Interviewer: The target is a DUF3658 domain-containing protein from Geobacteraceae, or possibly one domain of it: MTKKEEFQSDQPMTPEQRRMVDQLSERDIKEMDQALLSNASSEWCQVARIVTTTMIELDNGRGLPNVYFAERIEHLVREGVLESKEDLTRTRVSEVRFKTK

The starting binder is a nanobody: QVQLVESGGGLVQPGGSLRLSCAASRSFTDNIYNGWYRQAPGKERESVASHFPGGYTIYADSVKGRFTISRDNAKNTVYLQMNSLKPEDTAVYYCTTRDLVTKEDSWGQGTQVTVSS

Predicted starting complex, target first:
């Protein structure tokens, strides 16, 4: 229901959301990362679009927050799997693509 | 339309090794995801190994450390090296590609791997 201008990950996770995230297995995280990467591309893609598409594809009633999916993308940028147009430390990541060197 | 041809399946003893190959009818560009999936009788198809642009890989926990996905762009071929095979690895193995720009998927018809004494 949050559409449009609310796609940003400014909202902190609630205590309930943090507990849910803390209970994710390595398998859950790998599945999530695989789905996120399957919606990325070698062309610049908006993070909000990747997150929204991935949440629709994976939503099985878990209710994981969009801010967590955005955090996984930032993690993949830090790991060198994706690259961003913006400096992660200065602005929110808005666009990413695969880092192929 | 990309066609995928799998080979290298068969019967092997526990502890043995197999190398699956997946030959593609077109070159892999920097936009191509490659994956191996498997389906055992009565089970849902599951991801086994994934290869993303730039060489990033993801493995199912059940095969981590035993299976390796690799890609040879010159041969338009993706491999799955399967070591230390267990009876639980018995399944039909499918290779797949996805063009990450167009989002088009292609699937092979599968190759049987049977791990039994």
């Amino acid at each position: 229901m949050t559409k449009k201008e609310e796609f940003q990950s400014d909202q902190p996770m609630t205590p309930e959301q943090r507990r849910m995230v803390d209970q994710l297995s390595e398998r859950d995280i790998k599945e999530m990362d695989q789905a996120l990467l399957s919606n990325a591309s070698s062309e610049w893609c908006q993070v909000a679009r990747i997150v929204t598409t991935t949440m629709i594809e994976l939503d099985n009633g878990r209710g994981l927050p969009n801010v967590y999916f955005a955090e996984r993308i930032e993690h993949l940028v830090r790991e060198g799997v994706l690259e961003s147009k913006e400096d992660l430390t200065r602005t929110r990541v808005s666009e990413v693509r695969f880092k192929t060197k | 339309q990309v066609q995928l041809v799998e080979s290298g399946g068969g019967l092997v003893q526990p502890g043995g090794s197999l190398r699956l190959s997946c030959a593609a009818s077109r070159s892999f560009t920097d936009n191509i995801y490659n994956g191996w999936y498997r389906q055992a009788p009565g089970k849902e198809r599951e991801s086994v190994a994934s290869h993303f642009p730039g060489g990033y890989t993801i493995y199912a926990d059940s095969v981590k450390g035993r299976f390796t996905i690799s890609r040879d762009n010159a041969k338009n071929t993706v491999y799955l090296q399967m070591n230390s095979l267990k009876p639980e690895d018995t399944a039909v193995y499918y290779c797949t590609t996805r063009d990450l720009v167009t989002k088009e998927d292609s699937w092979g018809q599968g190759t049987q791997v049977t791990v039994s004494s």

Where do they meet?

Designer: The target offers a helical stretch including Lys30, Gln34, Leu37 and Ser38, then a loop running through Ser42 and Glu43, with Val81 and the strand residue Phe98 nearby. The nanobody uses its three CDR loops and some framework. Numbering is sequential along each chain, without an antibody scheme. Every structure and binding outcome here comes from computation, and none from experiment.

Interviewer: Each design is compared with the parent, the best so far. What about Asn31 to Asp in CDR1, with Val101 to Arg in CDR3?

Designer: Predicted binding is improved, and this becomes the parent. Asn31 hydrogen-bonds to the target's Ser42; Asp keeps that, packs closer and also bonds to its backbone. Val101 only rests against the target's Glu43, whereas Arg adds a salt bridge. Both suit this polar loop, though their contributions can't be separated here.

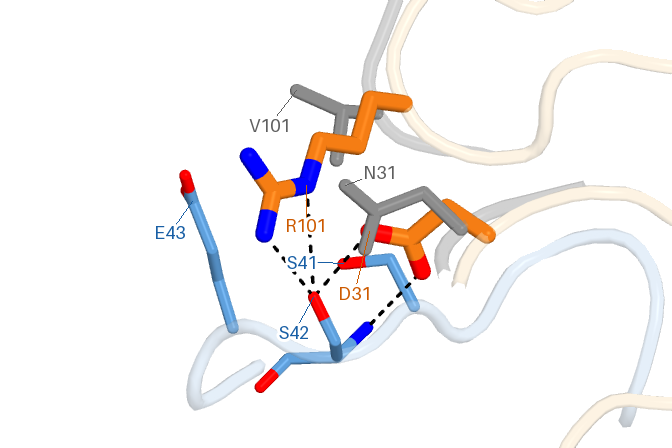
Asn31 to Asp and Val101 to Arg by target Ser42 and Glu43, with old side chains gray, new ones orange and target residues blue. The close-ups each come from a single predicted structure, whose polar contacts are dashed; the text counts only contacts that most of the models share.

Interviewer: And Leu100 to Glu, in CDR3?

Designer: It ranks far worse. Leu100 lies against the target's Ser38, Ser41 and Phe98, and with Glu the model finds no reliable arrangement of the complex. Putting a charge against that aromatic ring probably costs both hydrophobic packing and hydration.

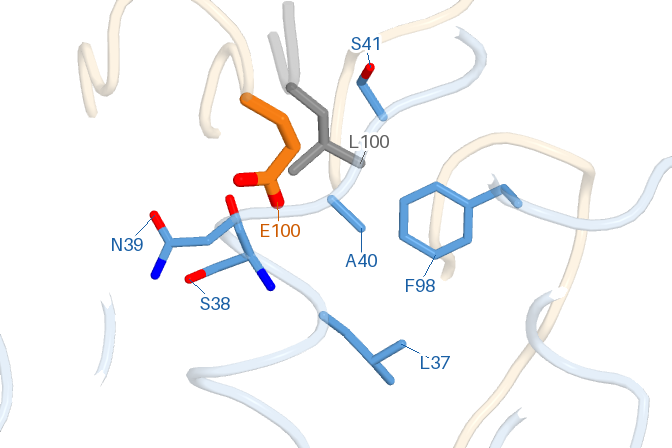
Leu100 to Glu, with target Ser38, Ser41 and Phe98.

Interviewer: How does Tyr33 to His in CDR1 do with Tyr56 to Met in CDR2?

Designer: That design comes out far behind in the prediction. Position 33 grazes the target's Gln34 either way, and Met56 meets the same target residues as Tyr: Leu37, Leu76 and Val81. Elsewhere, the binder's Tyr37, Ile58 and Arg98 lose contacts with target Gln34, Lys30 and Ser38, respectively. The fit seems to loosen, but either swap could be responsible.

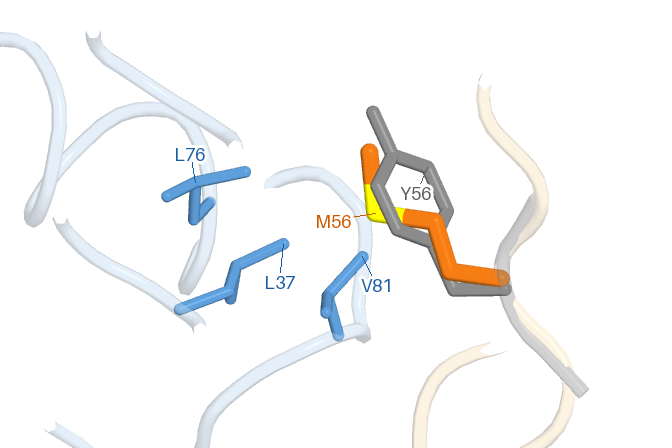
Tyr56 to Met, with target Leu37, Leu76 and Val81.

Interviewer: Suppose Asp31 goes back to Asn, alongside Phe52 to Trp in CDR2?

Designer: By the model, it is much less likely to bind, and its placement becomes uncertain. In the parent, Asp31 holds the target's Ser42, while Phe52 nestles among target Gln34, Leu37 and Phe98. Since the starting design docks with Asn31, I suspect Trp's larger ring doesn't fit.

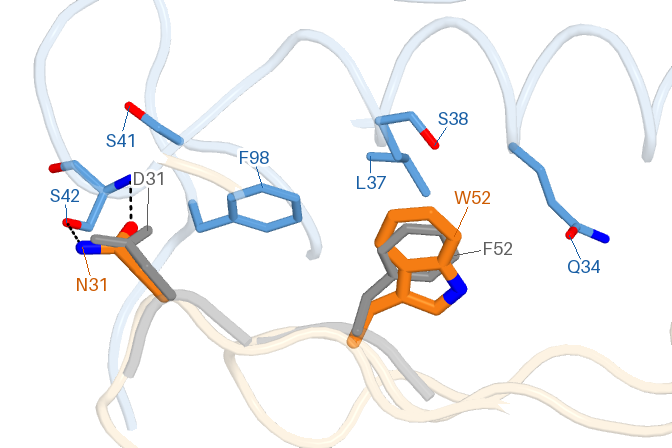
Phe52 to Trp and Asp31 to Asn, with target Gln34, Leu37, Ser42 and Phe98.

Interviewer: What happens with Gly54 to Asp and Tyr56 to Phe, both in CDR2?

Designer: The pair is computed to be strongly unfavorable, and the nanobody docks differently. Gly54 originally just brushes the target's Lys99; Asp54 instead hydrogen-bonds to target Asn66 and forms a salt bridge with Arg92. Phe56 leaves the target's Leu37 patch for Ala48, Arg92 and Val93. Attractive new contacts evidently needn't make up for the old site.

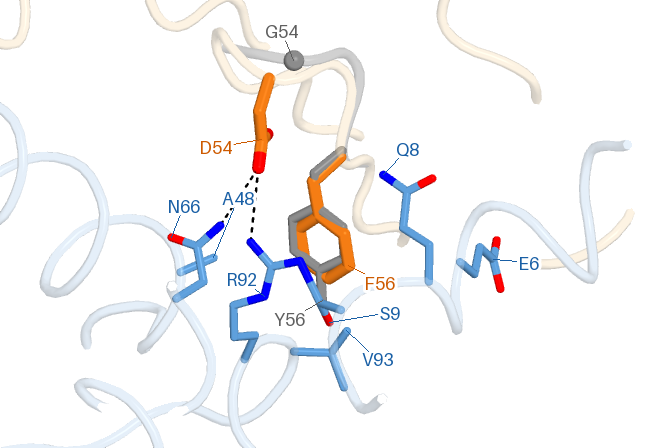
Gly54 to Asp and Tyr56 to Phe in superposed binders, with target Ala48, Asn66, Arg92 and Val93.

Interviewer: And Gly54 to Ser with Tyr56 to His?

Designer: Predicted binding is reduced. Ser54 gains contact with the target's Val81, but the smaller, more polar His56 keeps only Val81, giving up Leu37 and Leu76. The binder's Tyr37 and Arg98 also lose their hydrogen bonds. Poorer coverage of the hydrophobic patch may contribute.

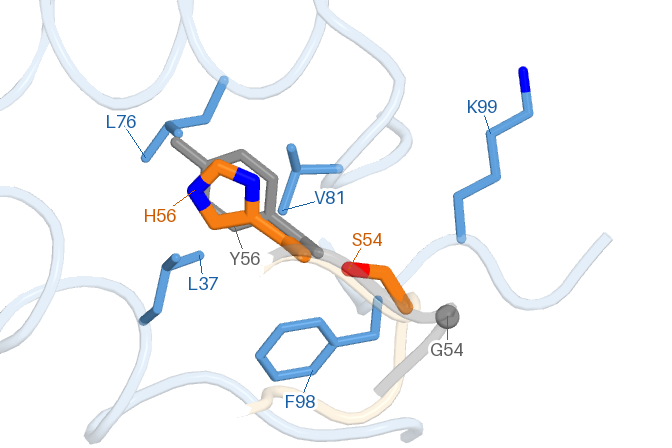
Gly54 to Ser and Tyr56 to His, with target Leu37, Leu76 and Val81.

Interviewer: What about Gly54 to Thr with Tyr56 to Ile?

Designer: This one ranks far worse, with no dependable docking to inspect. Ile is hydrophobic but lacks the reach and flat face that Tyr presents to the target's Leu37, Leu76 and Val81. Alternatively, the loop may need glycine's backbone freedom at 54.

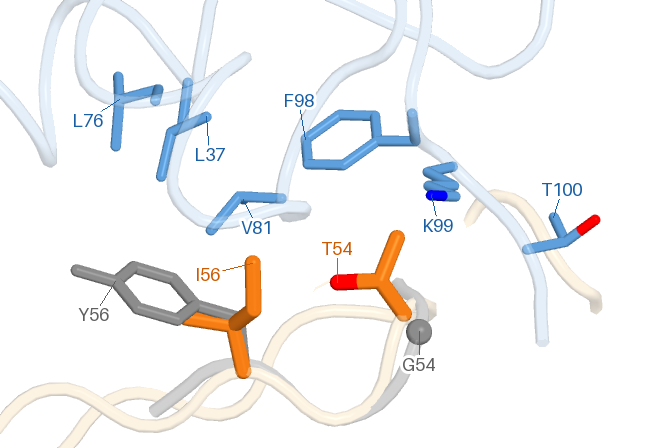
Gly54 to Thr and Tyr56 to Ile, overlaid on the parent's pose, with target Leu37, Val81 and Lys99.

Interviewer: Take Tyr33 to Ala with Tyr59 to Gln, in CDR2.

Designer: It is more likely to bind, by the model, and both swaps carry forward. Ala33 gives up a marginal touch on the target's Gln34, and Gln59 keeps the backbone hydrogen bond to target Lys30. The gains lie elsewhere: the binder's Asp61 packs against target Arg27, Arg98 against Ser38, and Lys103 bonds to the backbone of Asn39. Shedding bulk may let the nanobody settle, though neither swap is isolated.

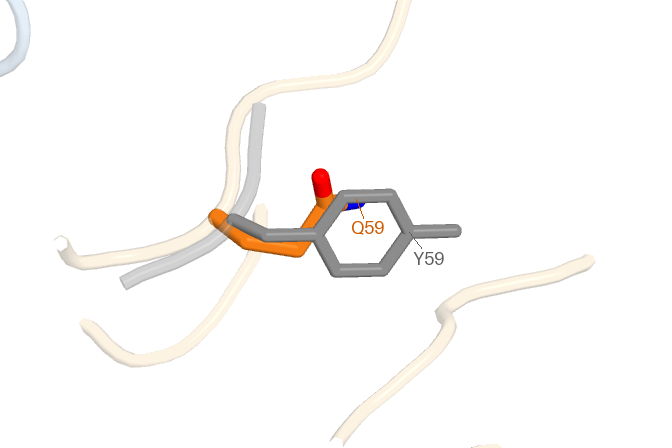
Tyr59 to Gln, with no target residue near enough to draw.

Interviewer: What does Asp105 to Thr do in CDR3?

Designer: Predicted binding is essentially unchanged, so the parent stays. Neither side chain has a lasting contact with the target. The binder's Asp61 slips off target Arg27 at no apparent cost.

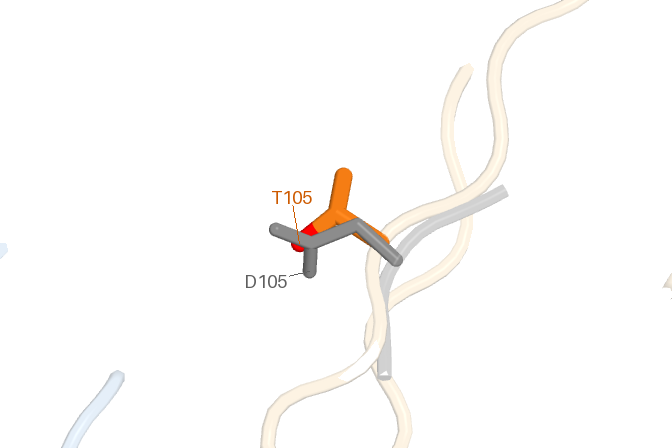
Asp105 to Thr, with no target residue in drawing range.

Interviewer: And Gly55 to Asp, in CDR2?

Designer: It comes out level in the prediction and isn't kept. Neither residue engages the target consistently, so the added charge presumably stays in water.

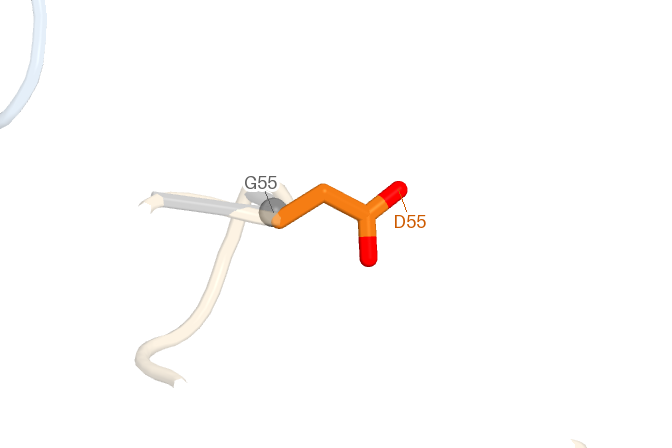
Gly55 to Asp, with no target residue close enough to show.

Interviewer: How about Tyr56 to Arg with Arg98 to Tyr, in CDR3?

Designer: The design is far less likely to bind, by the model, which cannot place it with confidence. One swap brings a charge to the target's hydrophobic Leu37, Leu76 and Val81. The other removes the arginine that lies along target Ser38 and bonds to its backbone. Either could be costly.

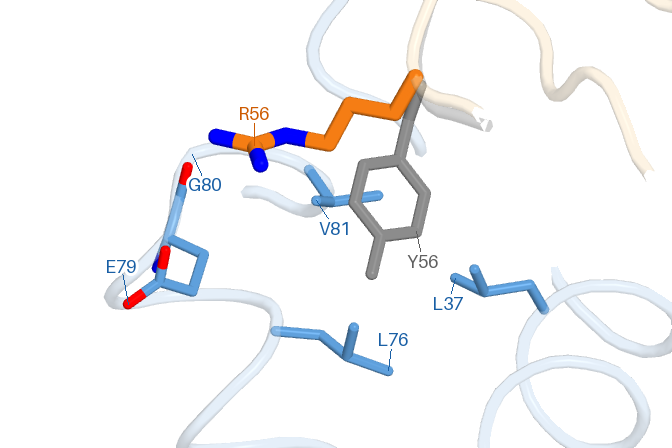
Tyr56 to Arg, overlaid on the parent's pose, with target Leu37, Leu76 and Val81.

Interviewer: And Ser50 to Lys in CDR2, with Leu100 to Glu?

Designer: Predicted binding is sharply reduced, and no trustworthy complex emerges. Little Ser50 hydrogen-bonds to the target's Gln34, where Lys might be crowded. But Glu100 beside target Phe98 already causes such a drop alone, so this says little about Lys.

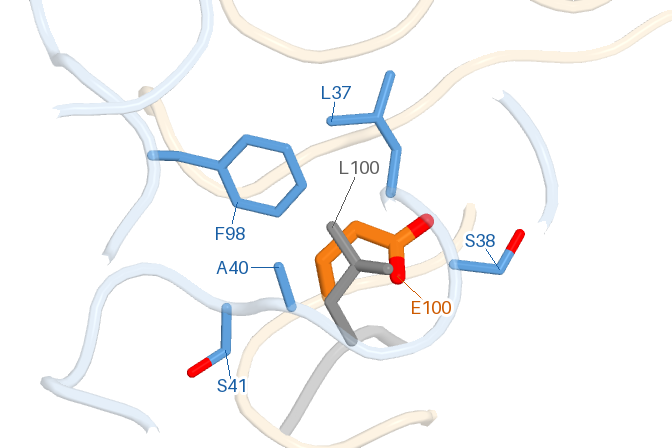
Leu100 to Glu, with target Leu37, Ser38, Ser41 and Phe98.

Interviewer: What about Arg98 to Ile by itself?

Designer: That swap is computed to be highly unfavorable. Short, nonpolar Ile replaces neither Arg's packing on the target's Ser38 nor its bond to that backbone. The binder's Lys103 also loses its hold on target Asn39 and Ala40, suggesting that Arg98 helps position CDR3.

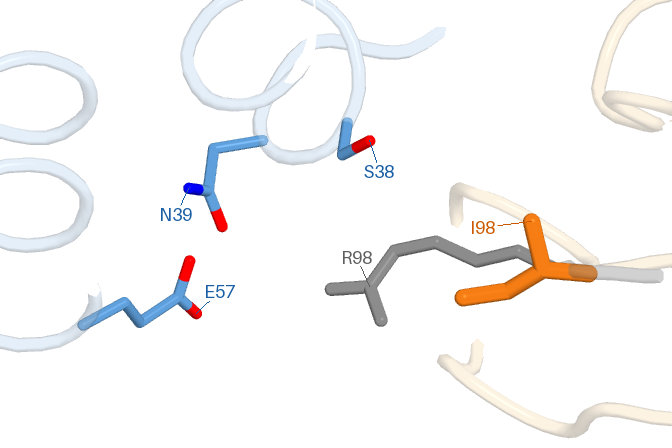
Arg98 to Ile, with target Ser38, Asn39 and Glu57.

Interviewer: And Ser50 to Asn with Leu100 to Gln?

Designer: It comes out behind in the prediction. Asn50 keeps the bond to the target's Gln34 and adds packing. Gln100 still meets target Ser38 and Phe98, loses Ser41, and bonds to the backbone of Leu37, Ser38 and Ala40. The binder's Asp30 gains a bond to target Ser42, but Asp31 loses packing there and Arg101 loses its salt bridge. Extra hydrogen bonds may not repay the loss of leucine's hydrophobic surface, though Asn50 could share the blame.

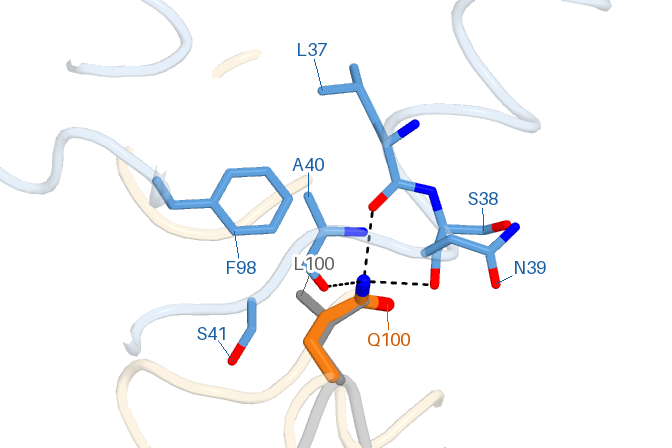
Leu100 to Gln, with target Leu37, Ser38, Ala40 and Phe98.

Interviewer: How do Asp31 to Glu and Phe52 to Tyr fare?

Designer: They rank worse. Glu31 still hydrogen-bonds to the target's Ser42 but loses the backbone bond and packing, perhaps because it is too long. Tyr52 keeps target Leu37 and Phe98 but loses Gln34. This design alone can't tell us which matters.

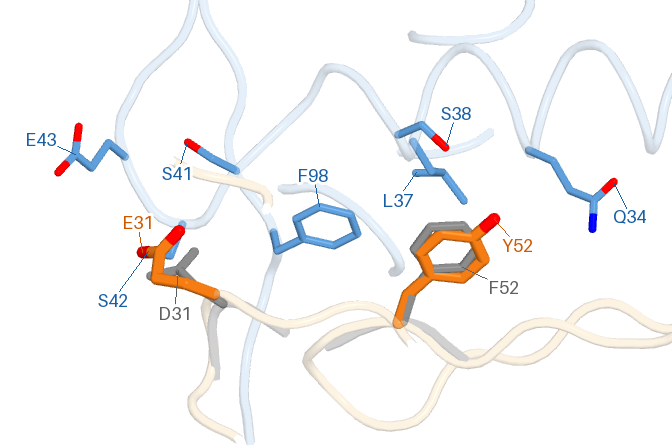
Asp31 to Glu and Phe52 to Tyr, with target Gln34, Leu37, Ser42 and Phe98.

Interviewer: What if we swap Arg101 to Ser?

Designer: Predicted binding holds steady, and the parent keeps Arg. Ser only skims the target's Ser41, and the salt bridge to target Glu43 is gone. That bridge apparently adds little, which points toward Asp31 as the source of the earlier gain.

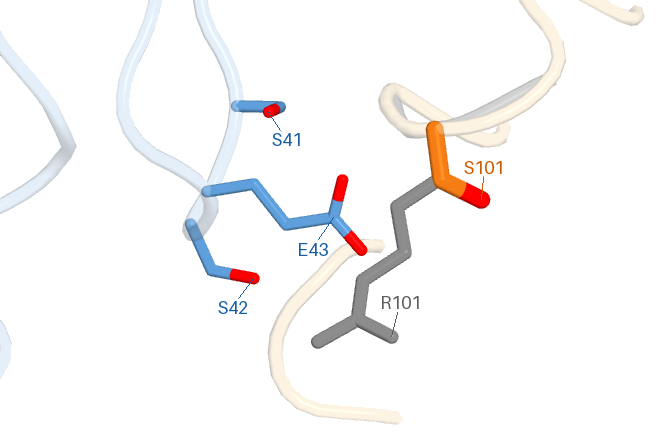
Arg101 to Ser, with target Ser41, Ser42 and Glu43.

Interviewer: And Ile32 to Thr, in CDR1?

Designer: It comes out ahead in the prediction and becomes the parent. Neither residue makes steady contact with the target. The binder's Asp61 now touches target Glu26, and its Lys64 is no longer close to the like charge of target Lys30, while its Lys103 loses backbone bonds to target Ser38 and Asn39. These mixed shifts don't clearly explain the gain.

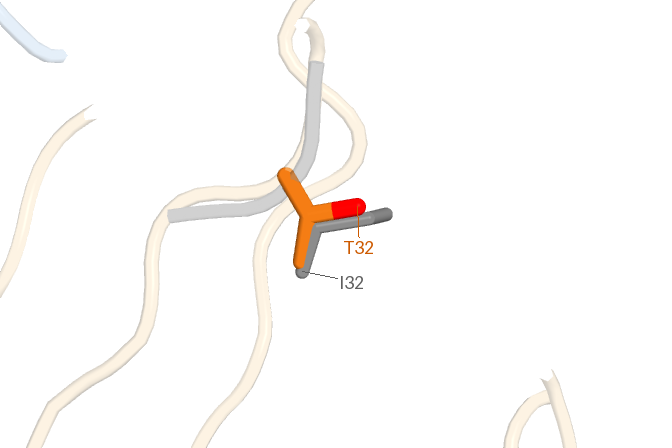
Ile32 to Thr, with no target residue near enough to appear.

Interviewer: What about Phe52 to Tyr alone?

Designer: It ranks about the same and isn't kept. Tyr again retains the target's Leu37 and Phe98 while losing Gln34, and the binder's Tyr37, Ile58 and Asp61 each shed some contact. The hydroxyl seems tolerated, making Glu31 the likelier problem in the earlier pair, although the parent differs.

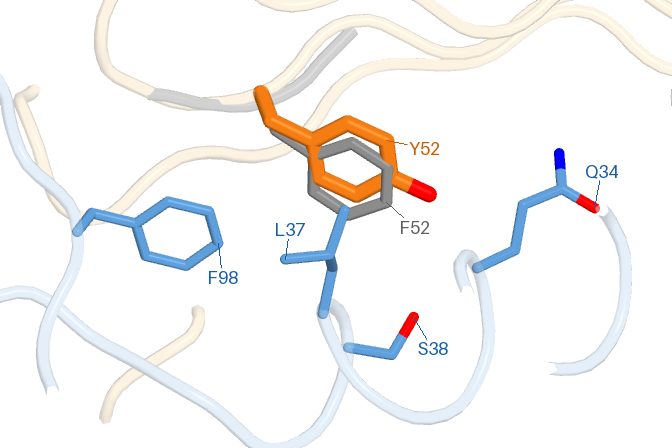
Phe52 to Tyr, with target Gln34, Leu37, Ser38 and Phe98.

Interviewer: Which design is best overall?

Designer: The one carrying Asn31 to Asp, Ile32 to Thr, Tyr33 to Ala, Tyr59 to Gln and Val101 to Arg. It ranks far better than the start, with a confidently predicted interface.

Its sequence is: QVQLVESGGGLVQPGGSLRLSCAASRSFTDDTANGWYRQAPGKERESVASHFPGGYTIQADSVKGRFTISRDNAKNTVYLQMNSLKPEDTAVYYCTTRDLRTKEDSWGQGTQVTVSS

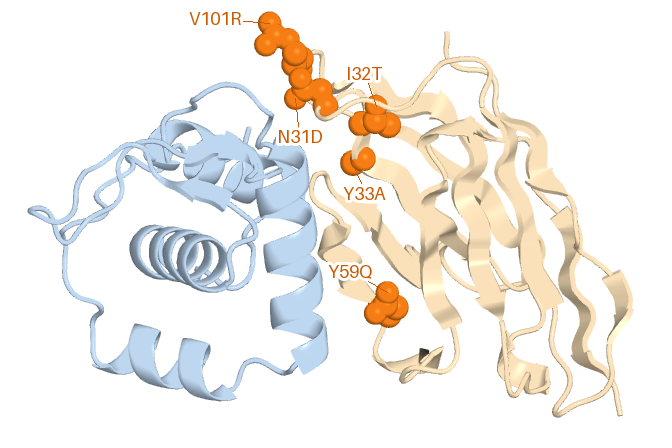
The final complex, with the target pale blue, the binder pale orange and side chains that differ from the start as orange spheres.

Interviewer: So what does this target want from a binder?

Designer: The predictions favor hydrophobic cover over the target's Leu37, Val81 and Phe98, supplied by Phe or Tyr at binder position 52, Pro53, Tyr56 and Leu100. Around that, they favor well-placed polar groups: short Asp31 at target Ser42, long Arg98 at target Ser38, and the hydroxyls of Tyr37, Ser47 and Ser50 at target Gln34. The binder's Ile58, Gln59 and Asp61 meet target Lys30 through packing, a backbone bond and a salt bridge. Thr32 and the Ala33 and Gln59 pair appear to help indirectly, while positions 55, 101 and 105 tolerate the swaps tried.

The predictions argue most clearly against Glu at 100 and Ile at 98. They also disfavor Trp52, Glu31, Gln100 and replacing Gly54 or Tyr56, though that evidence comes only from paired swaps.